The target was a four helix bundle protein from Bacteroidota.

Target sequence: MNTERLPKEQFAELFRQRTKRLALDVIKFSKQLPKTEEAVIMKRQLLRSATSVAANYRAACRARSSAEFYAKLSIVVEEADESLFWLELLEESGTTSAVSVQALKQEFTEVLSTMAKARKSMSN

Starting nanobody (VHH), numbered sequentially along the chain: EVQLVESGGGLVQPGRSLTLSCAASGFNSGSSYMGWYRQAPGKQRELVAAILGRETKYADSVKGRFTISRDNAKNSIYLQMNSLRPEDTALYYCAAADGYGLGYYWGQGTQVTVSS

The predicted pose of the binder on its target:
């Protein structure tokens, strides 16, 4: 029995839960945004990228090969970084407060860092 | 070098409580996966409880009785075990995955024995 794989399976399950919770938090956050034209545009982009993080990580966990897993992680990295960008624009444009986005930015930063390092470790 | 050191095991009567501790060294455990596993004689090792960030998971057999917690300042996790039953008797292991989710580490285990 290879005991090393048990923590990996549980890590993946908890990380799927973490990214799904993050997507739900973004959905809740987005309902508070004003209805100005620029806010609607940024909201749509953020919703797409944030939910894509969770969906693609879930897909990565069903990958049939290391190469497929690596490719899916690359998408997760890209979508997490894009989500950070939209949150930065929402804050820096004055559309929402720094307090409102701080926890979301921290979560996306951790997701991005974790997945980028996991992908890099696989290529070495 | 990553090390996980469990403590707190022992012999207790049914219905009593026990707290297990796992001190981690050699990595920052704050955002890492950490968990408790157990193995009874003749059975497969099974998850008891795990924590990653704000997310926790418990085996169905321990929900409501056991609580996992983390103390980032001490780089440690704990398992509070209440209402212990004879079927909780097992060797309890602390496990961790590094912040990348690819490296895995196990402690040596601490024995919990619940008998009258």
């Amino acid at each position: 029995m290879n005991t090393e794989r048990l923590p990996k399976e549980q890590f993946a399950e908890l990380f799927r839960q973490r990214t799904k919770r993050l997507a739900l938090d973004v959905i809740k956050f987005s309902k508070q945004l004003p209805k100005t034209e620029e806010a609607v545009i940024m909201k749509r982009q953020l919703l797409r990228s944030a939910t894509s993080v969770a969906a693609n990580y879930r897909a990565a966990c069903r990958a049939r090969s290391s190469a497929e897993f690596y490719a899916k992680l690359s998408i997760v990295v890209e979508e997490a970084d894009e989500s950070l960008f939209w949150l930065e624009l929402l804050e820096e444009s004055g559309t929402t407060s720094a307090v409102s986005v701080q926890a979301l930015k921290q979560e996306f930063t951790e997701v991005l860092s974790t997945m980028a390092k996991a992908r890099k470790s696989m290529s070495n | 070098e990553v090390q996980l050191v469990e403590s707190g095991g022992g012999l207790v009567q049914p219905g009593r409580s026990l707290t297990l501790s796992c001190a981690a060294s050699g990595f920052n455990s704050g955002s890492s996966y950490m968990g408790w596993y157990r193995q009874a004689p003749g059975k497969q090792r099974e998850l008891v409880a795990a924590i990653l960030g704000r997310e926790t998971k418990y085996a169905d057999s321990v929900k409501g009785r056991f609580t996992i917690s983390r103390d980032n300042a001490k780089n440690s996790i704990y398992l509070q075990m209440n209402s212990l039953r004879p079927e909780d008797t097992a060797l309890y292991y602390c496990a961790a995955a590094d912040g990348y989710g690819l490296g895995y580490y196990w402690g040596q285990g601490t024995q919990v024995t619940v008998s009258s």

All structures and binding effects described here were predicted by a model, and none was measured in an experiment.

The first mutant combined Y33L in CDR1 with A95Y in CDR3, and predicted affinity was essentially unchanged. Binder Y33 had rested against target P7, Q10, F11 and L14, whereas leucine reached only F11. The new Y95 met target P7, and binder Y104 gained a hydrogen bond to that proline's backbone, although W106 lost contact with it. Gains and losses may have cancelled. The starting nanobody remained the template, meaning the best design so far, on which each mutant was built.

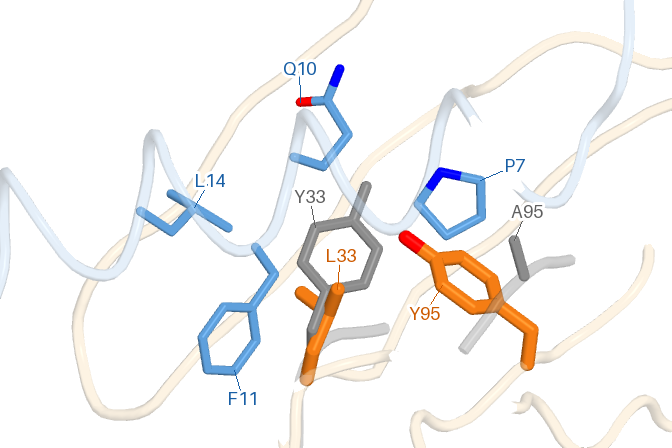
Y33L and A95Y with target P7, Q10, F11 and L14, showing old side chains in gray, new ones in orange and target residues in blue. Only one of the repeated predictions is pictured each time, with dashes for its possible hydrogen bonds; a bond that most other predictions lack is treated as absent in the text.

D98L with Y100F, both in CDR3, was predicted to be harmless. Neither residue at position 98 held a steady contact. Y100 had only grazed target A118, while F100 lay against K8, F69 and A118 and hydrogen-bonded to S121 through its backbone. These added contacts brought no evident advantage, and the template was kept.

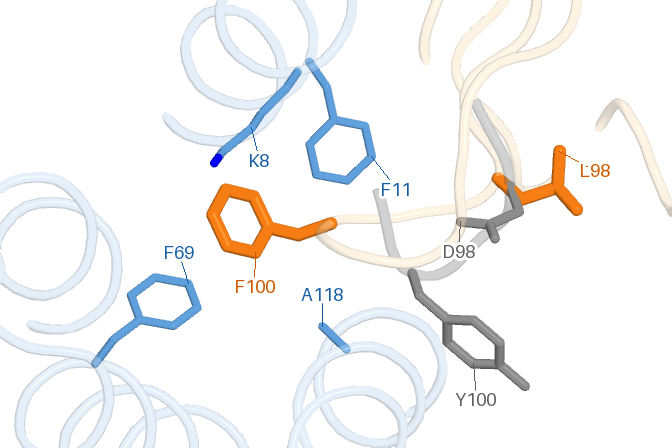
D98L and Y100F near target K8, F11, F69 and A118, with the old binder superposed on the new pose.

With L52P in CDR2, predicted binding was far weaker. The leucine had sat on a hydrophobic patch formed by target F11, L14 and F15, and the mutant could not be placed reliably on the target. Proline offers less reach and restricts the backbone, so it probably both uncovered the patch and distorted the loop.

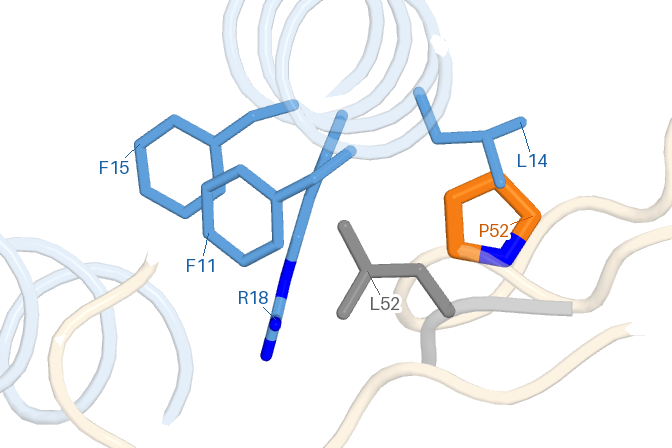
L52P overlaid on the earlier design's pose, beside target F11, L14, F15 and R18.

The CDR2 pair R54W and T56M decreased predicted affinity sharply. Binder R54 had formed a salt bridge with target D25, despite lying near the positive R21, and T56 had brushed target L14 and Q17. No dependable complex emerged. Loss of the salt bridge was a plausible cause, but so was added bulk at either position.

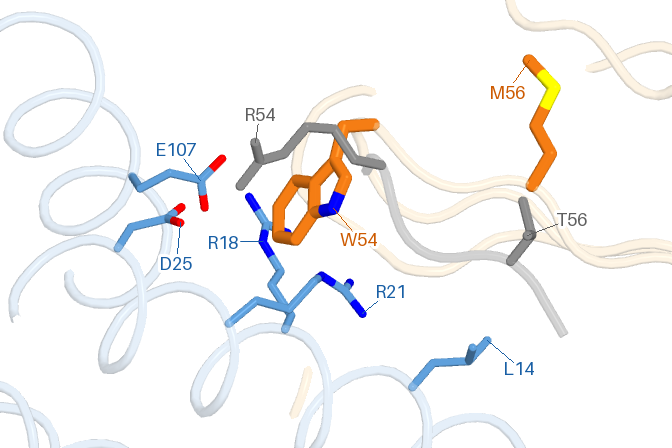
R54W and T56M with target L14, R18, R21, D25 and E107.

Y33N in CDR1, together with T56S in CDR2, was predicted to be very harmful. The mutant had no well-defined binding mode, leaving only the old contacts to reason from. Since T56 had been marginal, I suspected the exchange of a broad ring over target P7, Q10, F11 and L14 for a small polar amide, though the edits were not separated.

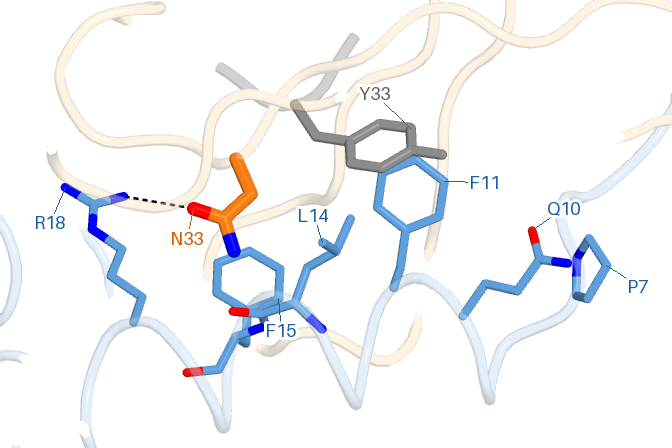
Y33N among target P7, Q10, F11, L14, F15 and R18.

Predicted affinity decreased when R54Y was paired with G99Q in CDR3. Tyrosine gave up the salt bridge to target D25 and only skimmed R21 and E107. Glutamine made glancing contacts with target F11, T114 and K117, where glycine had brushed T114. Binder framework residues Q44 and R45 also left target M1 and T3. The new, loose contacts apparently did not replace what was lost.

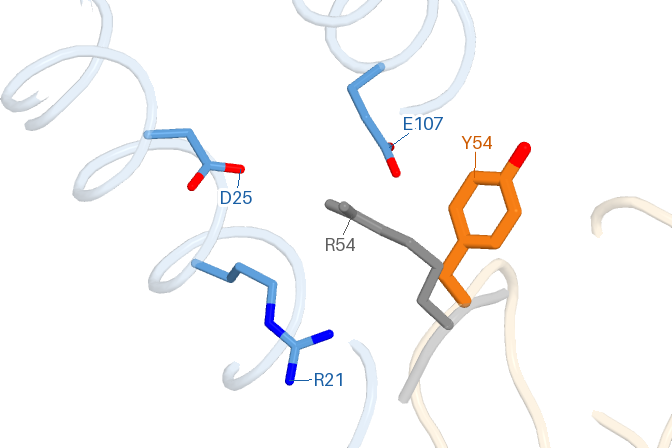
R54Y beside target R21, D25 and E107.

A mutant carrying Y33I and Y100F had weaker predicted binding. Isoleucine kept target Q10, F11 and L14 but lost P7, as did binder W106, and F100 settled against target A118 alone. Unlike the Y33L mutant, this one gained nothing at P7 in return, which might explain the difference.

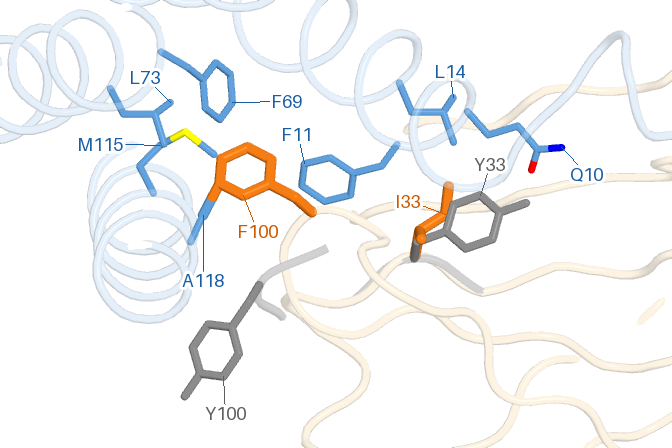
Y33I and Y100F with target Q10, F11, L14, F69 and A118, the old binder superposed on the new pose.

Combining D98M with Y100F left predicted affinity about where it was. Methionine just reached target F11, where aspartate had had no steady partner. F100 met target K8 and F69, with a backbone hydrogen bond to S121. Binder R54 gained a salt bridge to target E107, while Q44 lost target M1. The richer contacts did not translate into an improvement, so the starting design stayed the template.

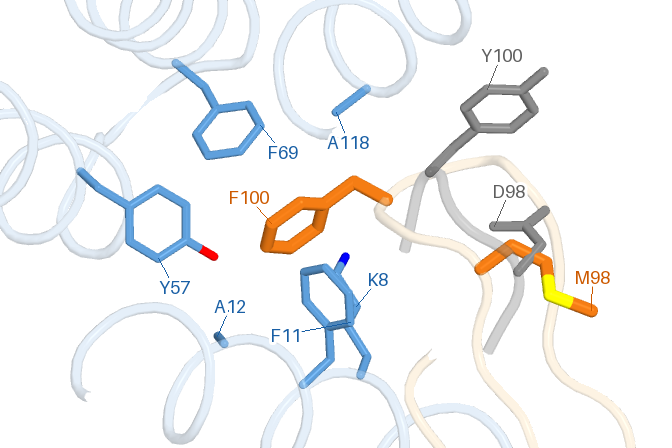
D98M and Y100F near target K8, F11, F69 and A118, with the old binder aligned to the new pose.

I51F in CDR2 and G101K in CDR3 together made predicted binding much weaker. I51 had only brushed target L14, and G101 target K8 and F11, yet the mutant had no credible pose. The phenylalanine may have disturbed the base of CDR2, or the lysine may have cost CDR3 its flexibility while bringing positive charge near target K8.

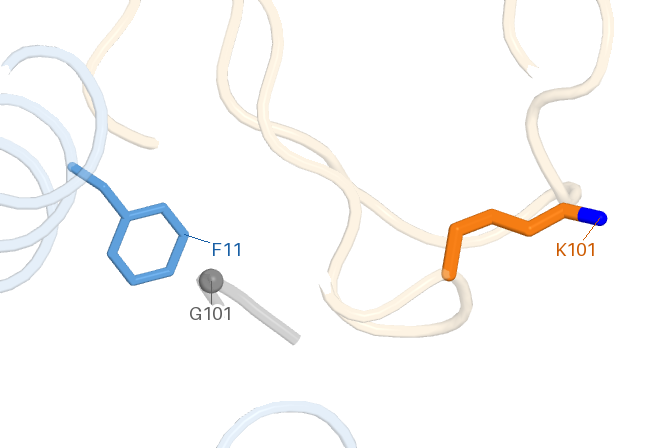
G101K overlaid on the earlier design's pose, next to target F11.

The single CDR3 edit L102W was predicted to be harmless. Leucine had leaned on target S121, whereas tryptophan lay against K8. Binder Y104 lost its own contact with K8, and Q44 and R45 came away from target M1 and T3. The larger ring seemed merely to redistribute contacts, and it was not carried forward.

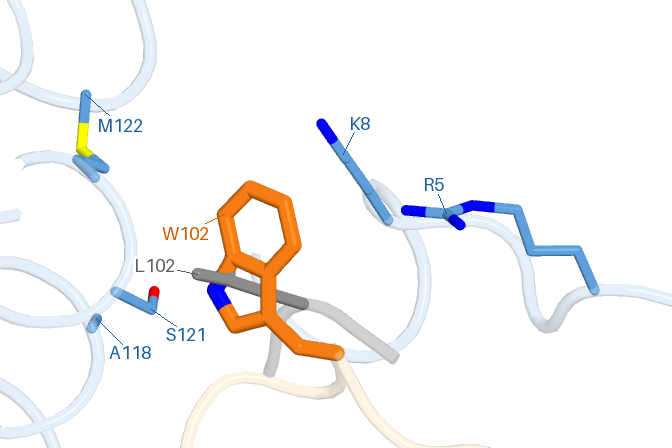
L102W with target R5, K8, A118, S121 and M122.

Y104F in CDR3 increased predicted affinity. Tyrosine had contacted target E4, P7 and K8, and phenylalanine exchanged E4 for F11. Binder A97 also closed onto target F11, and S31 gained a hydrogen bond to target E110, although Y33 lost target P7, and Q44 and R45 lost the target's N-terminus. Removing the hydroxyl probably let the ring sit more comfortably on the nonpolar surface around F11. This mutant became the template.

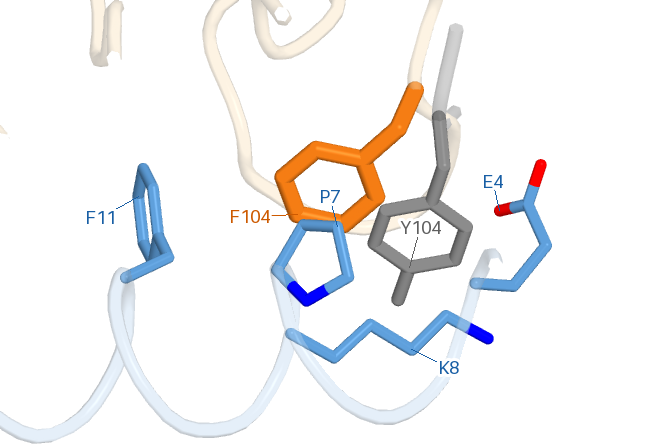
Y104F against target E4, P7, K8 and F11.

S31W in CDR1 with Y100E was predicted to be harmful. Tryptophan traded the hydrogen bond to target E110 for a glancing touch. In this template Y100 rested on target K117 and A118, but glutamate found no steady partner, despite that lysine's opposite charge. Binder A97 also lost target F11. Either edit could have been responsible.

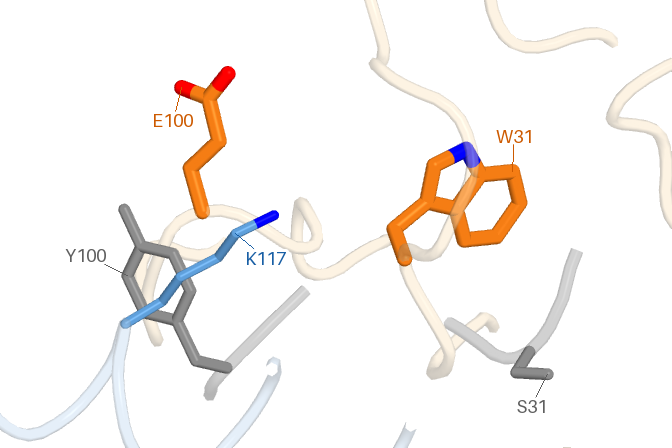
S31W and Y100E with target K117, the old binder superposed on the new pose.

With G53A and T56I in CDR2, predicted binding was stronger. Glycine had scarcely reached target R18, whereas alanine sat against it, and neighbouring L52 joined in. I56 remained peripheral, just touching target L14. Binder K57 gained a hydrogen bond to target Q10, and Y100 reached target T114. The added methyl may have filled a small gap beside the arginine, though I56 could also have steadied the loop. Both edits joined F104 in the template.

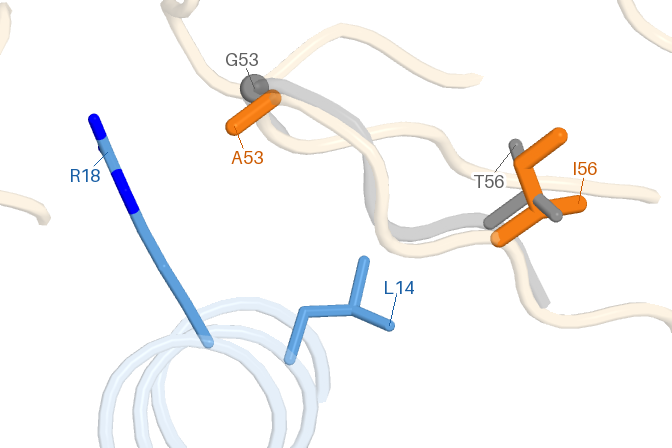
G53A and T56I beside target L14 and R18.

Predicted affinity decreased greatly for Y33T plus R54W. The edits removed both the ring covering target Q10, F11 and L14 and the arginine that lay along target R21 and paired with D25. No trustworthy complex remained to show which loss mattered more.

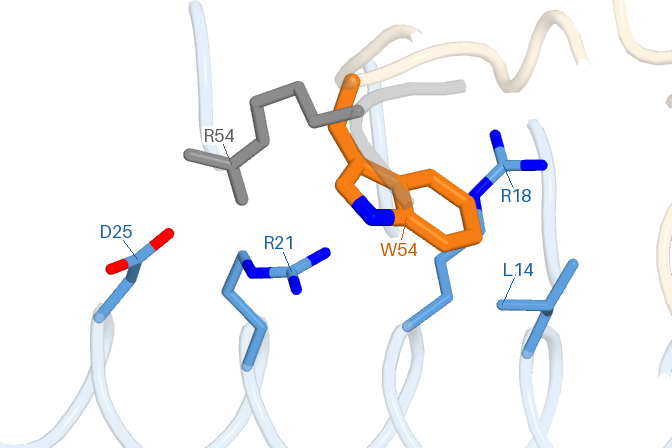
R54W with target L14, R18, R21 and D25.

R54F and G99Y were predicted to be strongly harmful in combination. The mutant's position on the target was uncertain. Phenylalanine could not replace the salt bridge to target D25, and a tyrosine in place of the glycine near target T114 might have crowded the surface or reshaped CDR3.

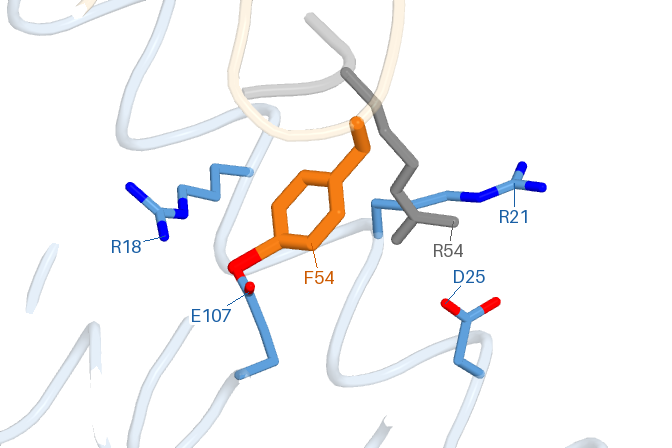
R54F near target R18, R21, D25 and E107.

The mutant with A53D and F104I showed far weaker predicted binding. Aspartate kept alanine's contact with target R18 and added a salt bridge to it, but also came close to the acidic E107 and E110, where repulsion may have outweighed that gain. Isoleucine retained target P7 and K8 but exchanged F11 for E4. Binder L52, A97 and Y100 lost target R18, F11 and S121 respectively, suggesting a poorer fit across both loops.

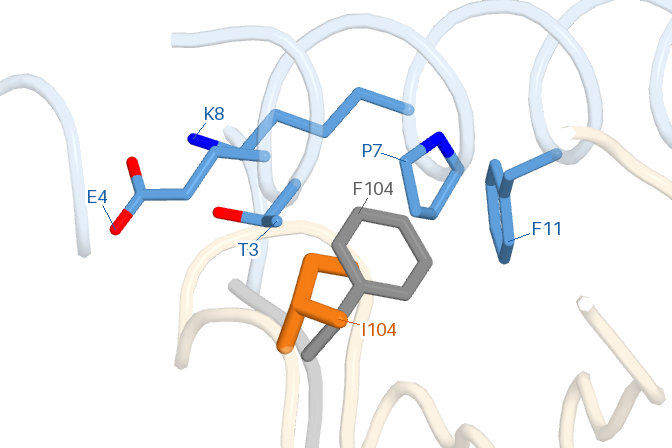
F104I among target T3, E4, P7, K8 and F11.

Pairing S31E with the reversion F104Y caused a large decrease in predicted affinity. Glutamate put a negative charge against target E110, where serine had made a hydrogen bond. Tyrosine kept target P7 and K8 but lost F11, as did binder A97, while L52 and Y100 lost target R18 and T114 respectively. The earlier single edit at 104 suggested that the hydroxyl carried part of the cost, and charge repulsion probably added to it.

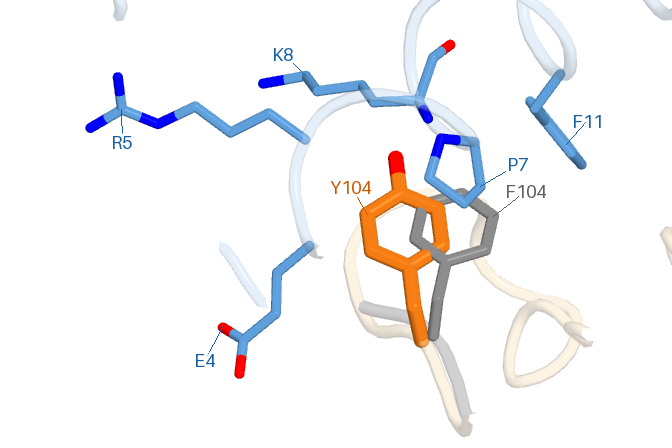
F104Y with target E4, R5, P7, K8 and F11.

S31N with Y100D was predicted to be helpful. Asparagine preserved the hydrogen bond to target E110 and fitted more closely against it. Aspartate gave up the tyrosine's contact with target T114 but kept K117, A118 and S121, adding a hydrogen bond to S121. Binder L102 also reached target M122. Short polar groups seemed to suit both sites, although their separate contributions were unknown. Both edits entered the template.

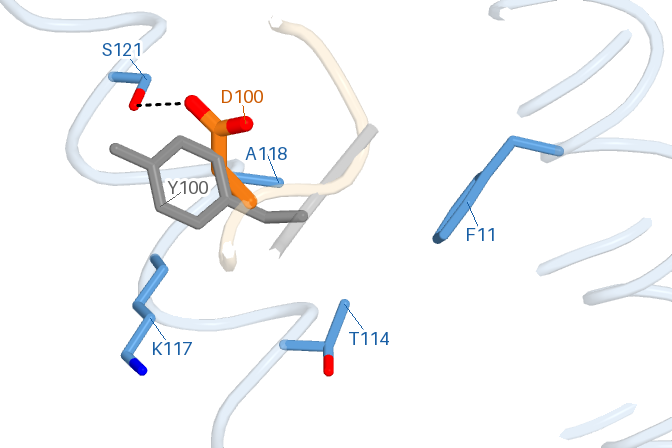
Y100D beside target F11, T114, K117, A118 and S121.

For R54Y with I56P, predicted binding was much weaker. R54 had lain along target R21 and paired with D25, while I56 had only grazed target L14. No reliable pose was obtained. Losing the charge pair and constraining the CDR2 backbone with proline were both plausible causes, and the template was retained.

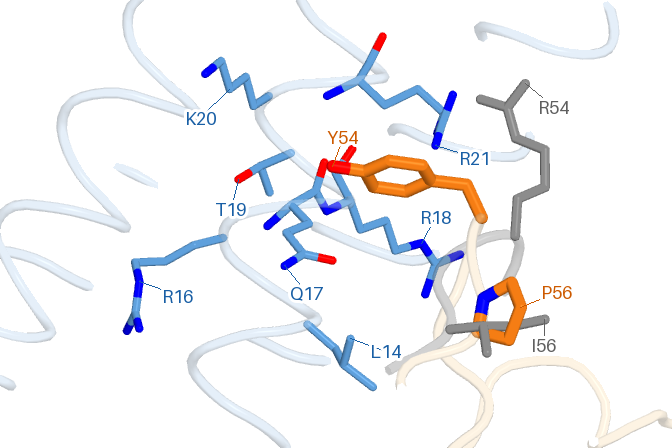
R54Y and I56P overlaid on the earlier design's pose, near target L14, Q17, R18 and R21.

The best design overall carried S31N, G53A, T56I, Y100D and Y104F. Its predicted binding was far stronger than that of the starting nanobody, and its interface was modelled with confidence.

Final sequence: EVQLVESGGGLVQPGRSLTLSCAASGFNSGNSYMGWYRQAPGKQRELVAAILAREIKYADSVKGRFTISRDNAKNSIYLQMNSLRPEDTALYYCAAADGDGLGFYWGQGTQVTVSS

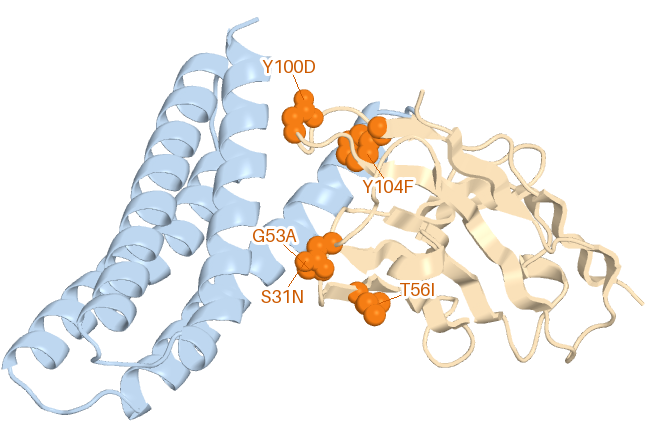
The whole final complex, with the target in pale blue, the binder in pale orange and side chains that differ from the start as orange spheres.

Taken together, the predictions favored a binder that covered the target's nonpolar surface at P7, F11, L14 and F15, using Y33, L52, A97 and F104, with framework Y37, L47 and W106 alongside. The clearest evidence came from single edits: phenylalanine was preferred to tyrosine at 104, and leucine greatly preferred to proline at 52. Tyrosine was the safest choice at 33, although leucine was tolerated in company with A95Y.

Around that core, the favored designs matched the target's charges, pairing binder R54 with target D25, E55 with target R21, and K57 with target E13. Paired edits pointed to a small nonpolar residue at 53 against target R18, accompanied by isoleucine at 56, and to a compact neutral hydrogen-bond donor at 31 for target E110. Position 100 accepted either an aromatic ring or a short aspartate near target A118 and S121.

The predictions argued against aromatic replacements for R54, proline in CDR2, small polar residues at 33, large residues in place of G99 or G101, and acidic side chains at 31 or 53 close to the target's glutamates. Most of those warnings came from double mutants, so they applied more firmly to the combinations than to any one edit.